# Fitting a minibinder to the strands of a DNA methylase

A site made largely of β-strands poses a double chemical problem. Its backbone amides need hydrogen-bond partners, while its nonpolar side chains, set among a few charged ones, need shelter from water. Here the site belongs to an N-6 DNA methylase from Lactobacillus crispatus, and the sequence may represent one domain of the protein.

Target sequence: MTTISNPPYNMKWKHPFFAMSQSRFAFGLPPENNANYAFIQTALDKNDKAVFLLPNGVLTTSDKEESAIRQALVENNYLELVSY

Starting binder, 80 residues: SNKTVYIVPQDAPGRMSPEEWRRKMTRVINALEEMAEEEGKYSPEARRLIEEARRVVNSGRIDGKRIFEVLQKIMNIIQN

The binder lays its first strand between two target stretches, D48 to L54 and Y78 to V82, and its first and third helices add side-chain contacts. All structures and binding effects here come from calculation rather than experiment. Each mutant is compared with the working design, the best one so far.

## 1. K24I

K24I, in the binder's first helix, is predicted to bind more weakly. The lysine forms a salt bridge with target E80 and rests against V82. The mutant cannot be placed reliably on the target, so the cause is uncertain, though a β-branched side chain may sit badly in this helix. K24 stays.

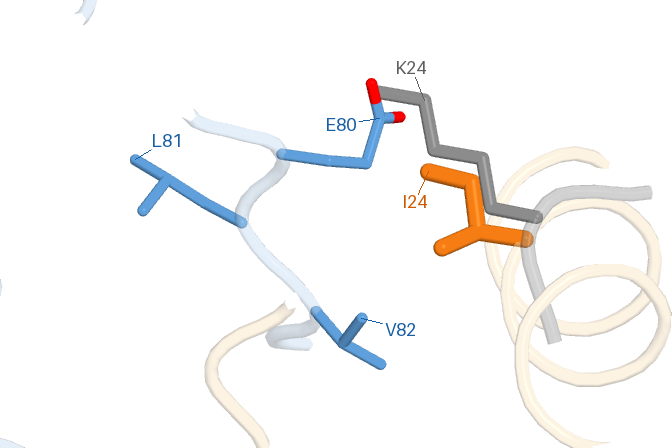
Replacement K24I near target E80, L81 and V82, with the old side chain in gray, the new one in orange and target residues in blue. These views use one predicted model apiece and draw its polar contacts as dashes; only those that persist from model to model count as bonds in the text.

## 2. D11N/M35I

D11N/M35I leaves predicted binding essentially unchanged. Loop residue D11 only grazes target N56, whereas N11 hydrogen-bonds to it through backbone. In the first helix, isoleucine covers target T2, T3 and I4 just as methionine does, a like-for-like nonpolar exchange. Neither replacement is kept.

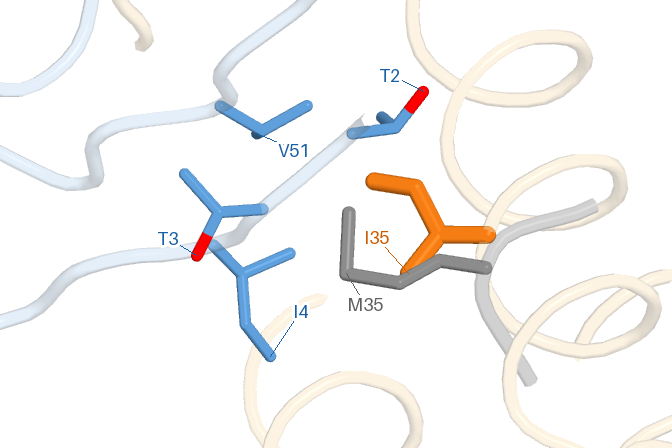
M35I beside target T2, T3, I4 and V51.

## 3. Q10V/P13V

With Q10V/P13V, predicted binding is about the same. At the end of the binder's strand, V10 retains the backbone pairing with target L54 and adds contact with target Y9, L53 and L54. Loop residue 13 skims target Y84 either way. Binder D11 gains contacts, but I7 loses target L54 and Q72 loses L53, so the changes may cancel. The pair is set aside.

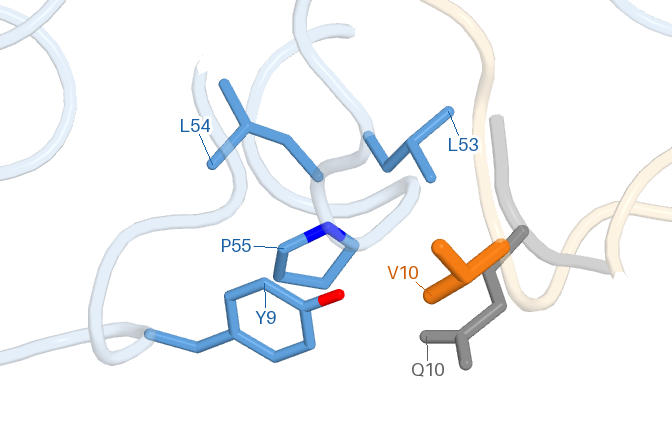
Q10V among target Y9, L53, L54 and P55.

## 4. A31P

A31P, in the first helix, makes no clear difference to predicted binding. Alanine has no stable target contact, and proline just reaches target T2. Target V51 trades binder L32 for V28, while I7 and W21 each lose a contact. Proline usually strains a helix, so this tolerance is surprising, and the contacts do not explain it. A31 remains.

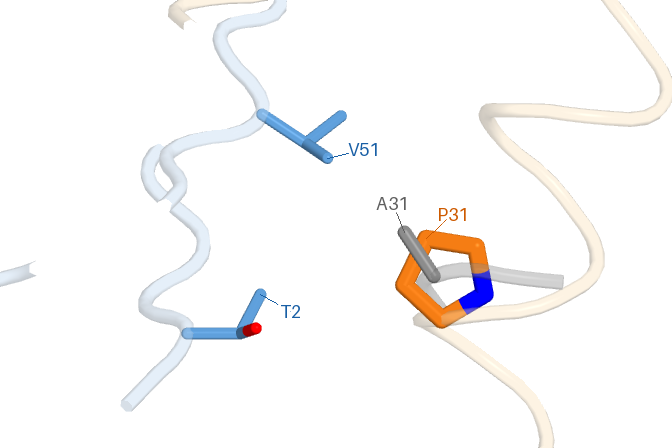
A31P with target T2 and V51.

## 5. M35Q

Predicted binding holds level with M35Q. The more polar glutamine keeps target T2 but releases T3 and I4, and the salt bridge from binder E34 to target K49 disappears. New contacts from binder W21, V28 and M75 may compensate. Position 35 seems accommodating, but methionine stays.

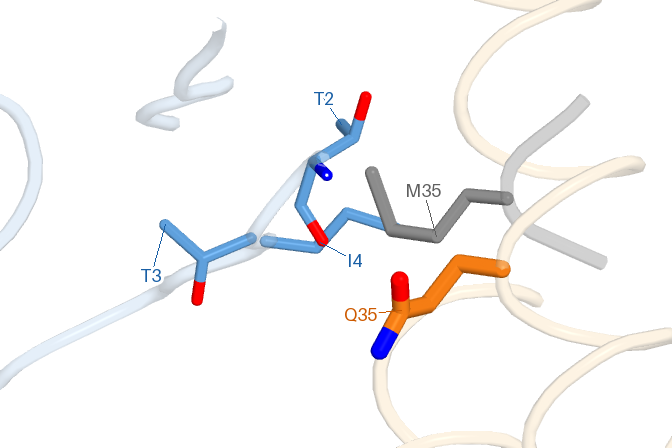
M35Q next to target T2, T3 and I4.

## 6. K3I

The K3I mutant is a poorer predicted binder. Just before the binder's strand, lysine hydrogen-bonds to the backbone of target L44 and D45 and lies against L44, D48 and Y78. The mutant has no dependable modelled complex. Lysine probably suits the exposed carbonyls at the end of this target helix, to which an isoleucine side chain cannot donate hydrogen bonds. K3 is retained.

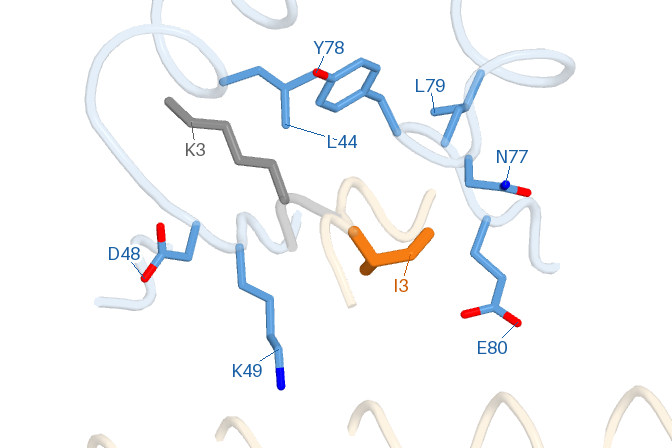
K3I near target L44, D48 and Y78.

## 7. W21Y

W21Y, in the first helix, is predicted to bind more tightly. Tryptophan touches target Y84, while tyrosine lies along V82, S83 and Y84. Elsewhere, binder I7 gains target F52, P18 gains Y84 and V28 gains V51. The smaller ring may let the helix settle more snugly over the target's last strand. Y21 enters the working design.

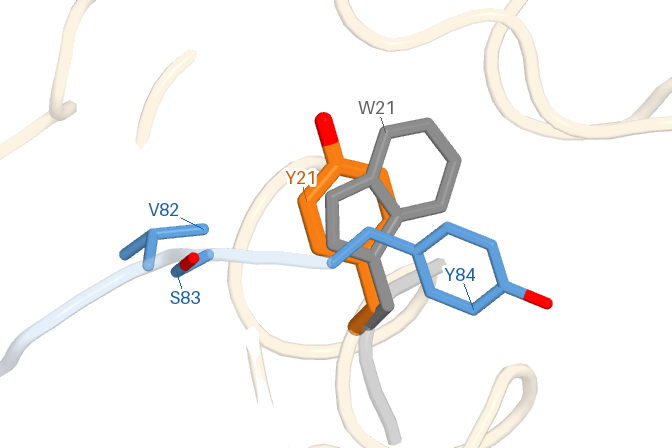
W21Y alongside target V82, S83 and Y84.

## 8. K24M

K24M is neither a better nor a poorer predicted binder. In the current working design, K24 touches target V82 without its earlier salt bridge. Methionine contacts both E80 and V82, and binder M16 picks up V82 and S83. Taken with K24I, this suggests that a long, unbranched side chain matters more here than charge. Lysine stays.

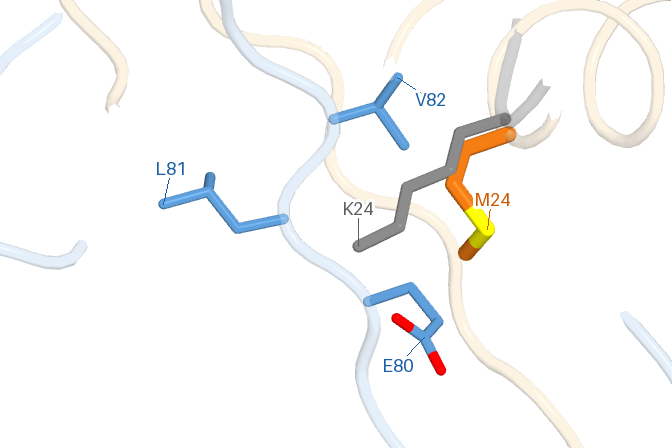
K24M facing target E80, L81 and V82.

## 9. S1I/E34D

Predicted binding is weaker for S1I/E34D. The binder's terminal serine brushes target D48, while isoleucine finds no lasting partner. In the first helix, the shorter aspartate gives up the salt bridge to target K49 and hardly reaches it. Binder Q79 also loses target I4. Either replacement could be responsible, and both are dropped.

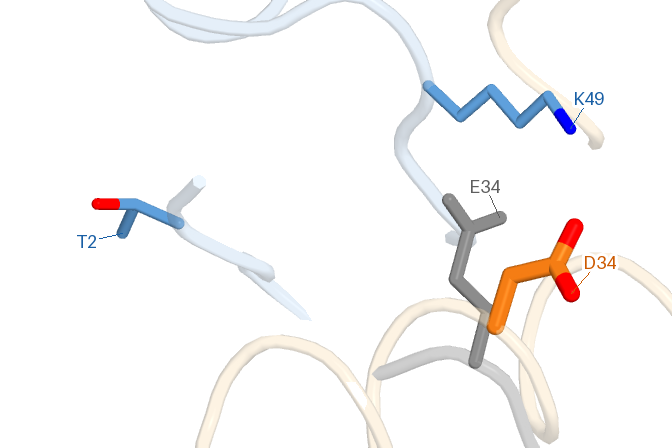
E34D near target T2 and K49.

## 10. V8A

V8A, within the binder's strand, is predicted to bind much more weakly. Valine pairs through its backbone with target F52 and L54 and sets its side chain against L53. No trustworthy arrangement emerges for the mutant. Alanine offers the same backbone groups, so the likely costs are its smaller nonpolar surface and weaker preference for strands. V8 stays.

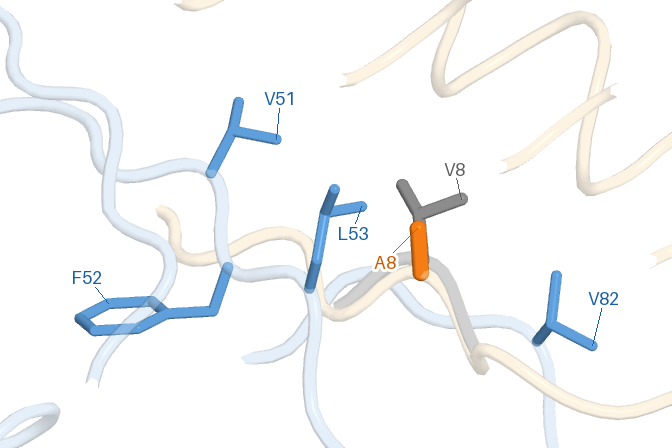
V8A among target V51, F52, L53 and V82.

## 11. I7Q/K24R

I7Q/K24R is a far poorer predicted binder. Strand residue I7 nestles among target F52, L54, L59, L79 and L81 and pairs with the backbone of E80 and V82, while K24 touches V82. The mutant's position on the target is unresolved. Burying a polar amide in that greasy cluster is the likelier problem, although the arginine's share cannot be separated. Neither is kept.

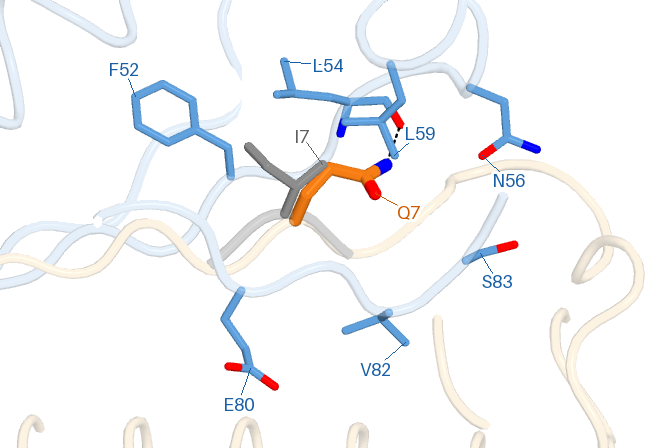
I7Q with target F52, L54, L59, E80 and V82.

## 12. T4S/R27H

The T4S/R27H mutant is predicted to bind more weakly. In the strand, serine preserves backbone bonds to target D48 and A50 but loses threonine's contact with E80. In the first helix, the shorter, mostly neutral histidine loses arginine's salt bridge to that same glutamate. Binder L32 also leaves target V51, though K3 gains a bond to N47. Uncovering E80 may be the cost, and the pair is discarded.

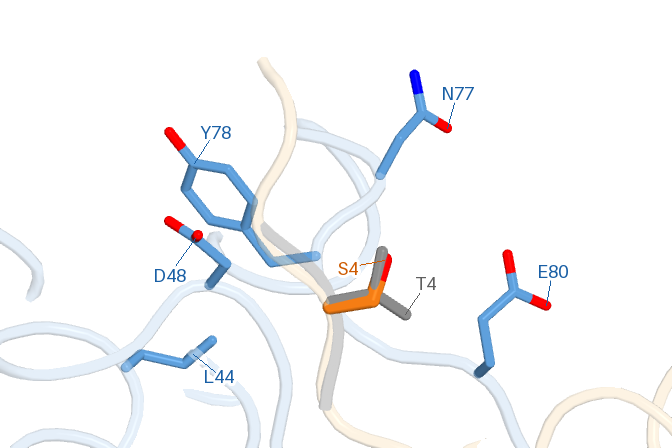
T4S near target D48, Y78 and E80.

## 13. P13Y

P13Y has little effect on predicted binding. Proline sits at the fringe of target S83 and Y84, whereas tyrosine leans on N56 and makes a backbone hydrogen bond with S83. This loop may be too exposed or mobile for added contacts to pay. P13 remains.

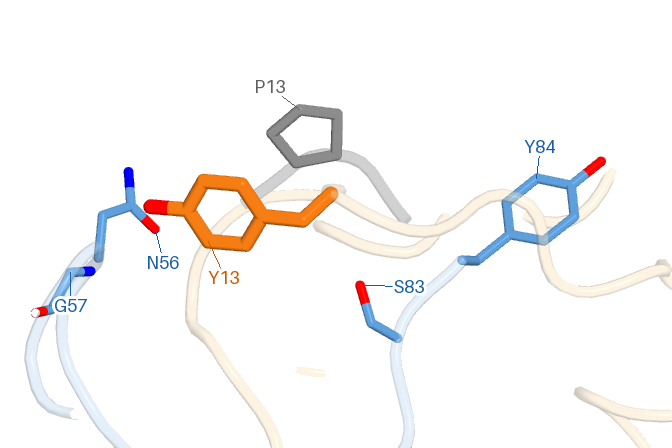
P13Y beside target N56, G57, S83 and Y84.

## 14. G14V/I62E

G14V/I62E, altering two binder loops, is a poorer predicted binder. V14 keeps glycine's backbone bond to target Y84 and adds side-chain contact, but E62 largely abandons the ring that isoleucine covers. Despite some new contacts elsewhere, those gained with Y21 by binder I7, P18 and V28 vanish. Charge beside the ring or reduced loop freedom could be responsible. Both replacements are left behind.

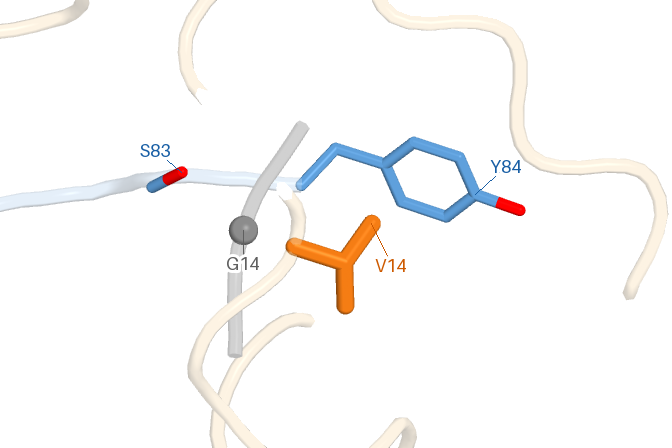
G14V next to target S83 and Y84.

## 15. T4S/E39Y

T4S/E39Y is also predicted to bind more weakly. S4 again holds its backbone bonds but lets go of target E80. In the first helix, E39 has no regular partner and tyrosine merely skims target M1. Binder K3 gains target N47, while I7 loses F52. Two weaker mutants sharing T4S suggest that threonine's methyl group helps, though the replacement is never tested alone. The working design stands.

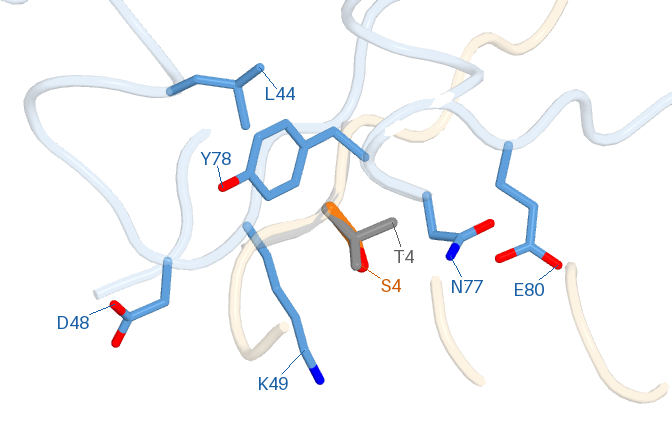
T4S with target D48, K49, Y78 and E80.

## 16. E34A

For E34A, predicted binding is roughly unchanged. Alanine removes the salt bridge to target K49 and makes no lasting contact in its place. The bridge therefore seems dispensable, perhaps because water competes for both charges, and its loss alone is unlikely to explain S1I/E34D. E34 stays.

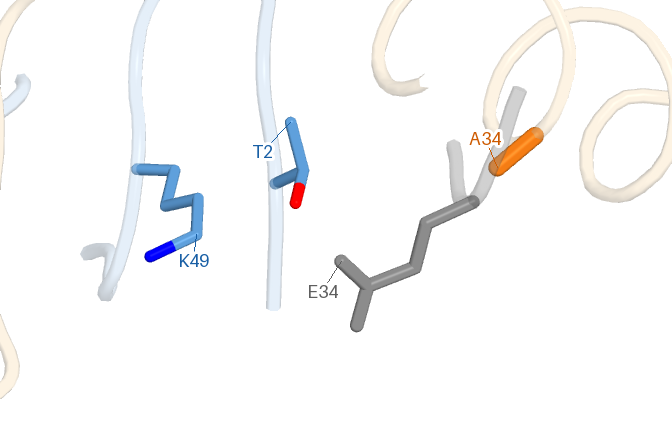
E34A near target T2 and K49.

## 17. P9E

The strand replacement P9E gives a better predicted binder. Proline touches target L81 and S83 but has no backbone NH to donate. E9 pairs with the backbone of V82 and Y84 and also hydrogen-bonds to S83. Binder V8 gains V82, and Q10 gains Y84 and a backbone bond to N56, while T4, P18 and Y21 each lose a contact. The benefit probably comes from longer strand pairing more than from charge. E9 joins the working design.

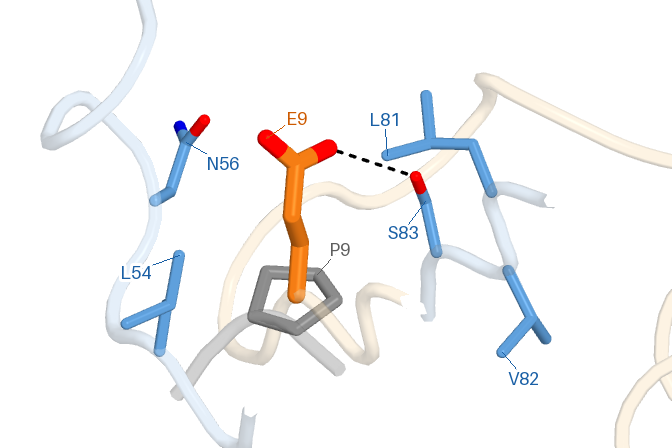
P9E with target N56, L81, V82 and S83.

## 18. V5A/F68Y

V5A/F68Y is predicted to bind more tightly. In the strand, A5 keeps target L44 and the backbone bonds to Y78 and E80 but gives up F52 and L79, and binder I7 also loses L79. In the third helix, Y68 keeps phenylalanine's contact with target L53 and adds a hydrogen bond to N6. That bond is a plausible source of the gain, but neither replacement is tested alone. Both are carried forward.

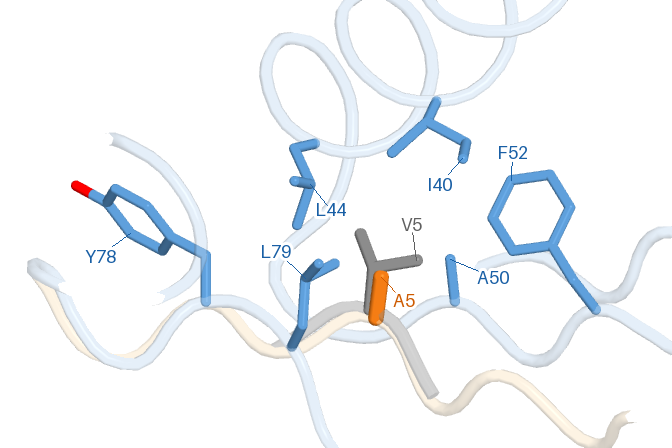
V5A among target I40, L44, F52, Y78 and L79.

## What the predictions favor

The best design overall carries V5A/P9E/W21Y/F68Y. It is predicted to bind much more tightly than the starting binder, and its modelled interface is well defined.

Final sequence: SNKTAYIVEQDAPGRMSPEEYRRKMTRVINALEEMAEEEGKYSPEARRLIEEARRVVNSGRIDGKRIYEVLQKIMNIIQN

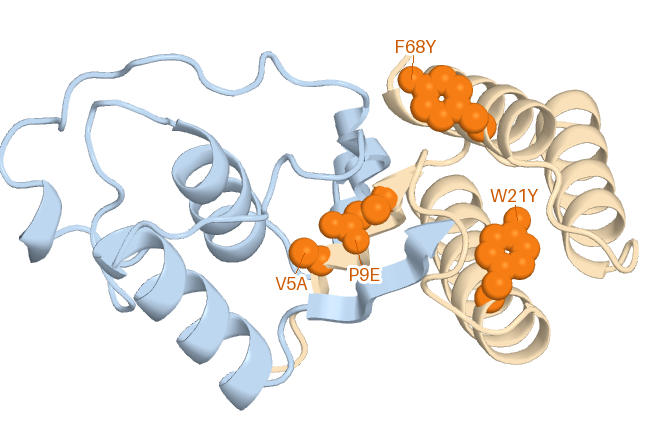
The final complex, with the target in pale blue, the binder in pale orange and side chains that differ from the start as orange spheres.

Above all, the predictions favor a binder strand, positions 4 to 10, that pairs with the target on both edges, with a backbone NH available at 9. They favor branched nonpolar side chains at 7, for the cluster around target F52 and L54, and at 8, against L53. Alanine suffices at 5, at least alongside Y68.

Around that strand, the preferred residues are lysine at 3 for the target's helix end, tyrosine at 21 over target V82 and Y84, and a long, unbranched side chain at 24. Evidence from paired replacements more tentatively supports T4 and R27 near target E80, G14 and I62 for the Y84 region, and Y68 between L53 and N6.

Binder positions 13, 34 and 35 tolerate change without predicted gain, so an extra peripheral contact is no guarantee of tighter binding. The changes to avoid are shrinking V8, placing isoleucine at 3 or 24, restoring proline at 9 and, most likely, making position 7 polar.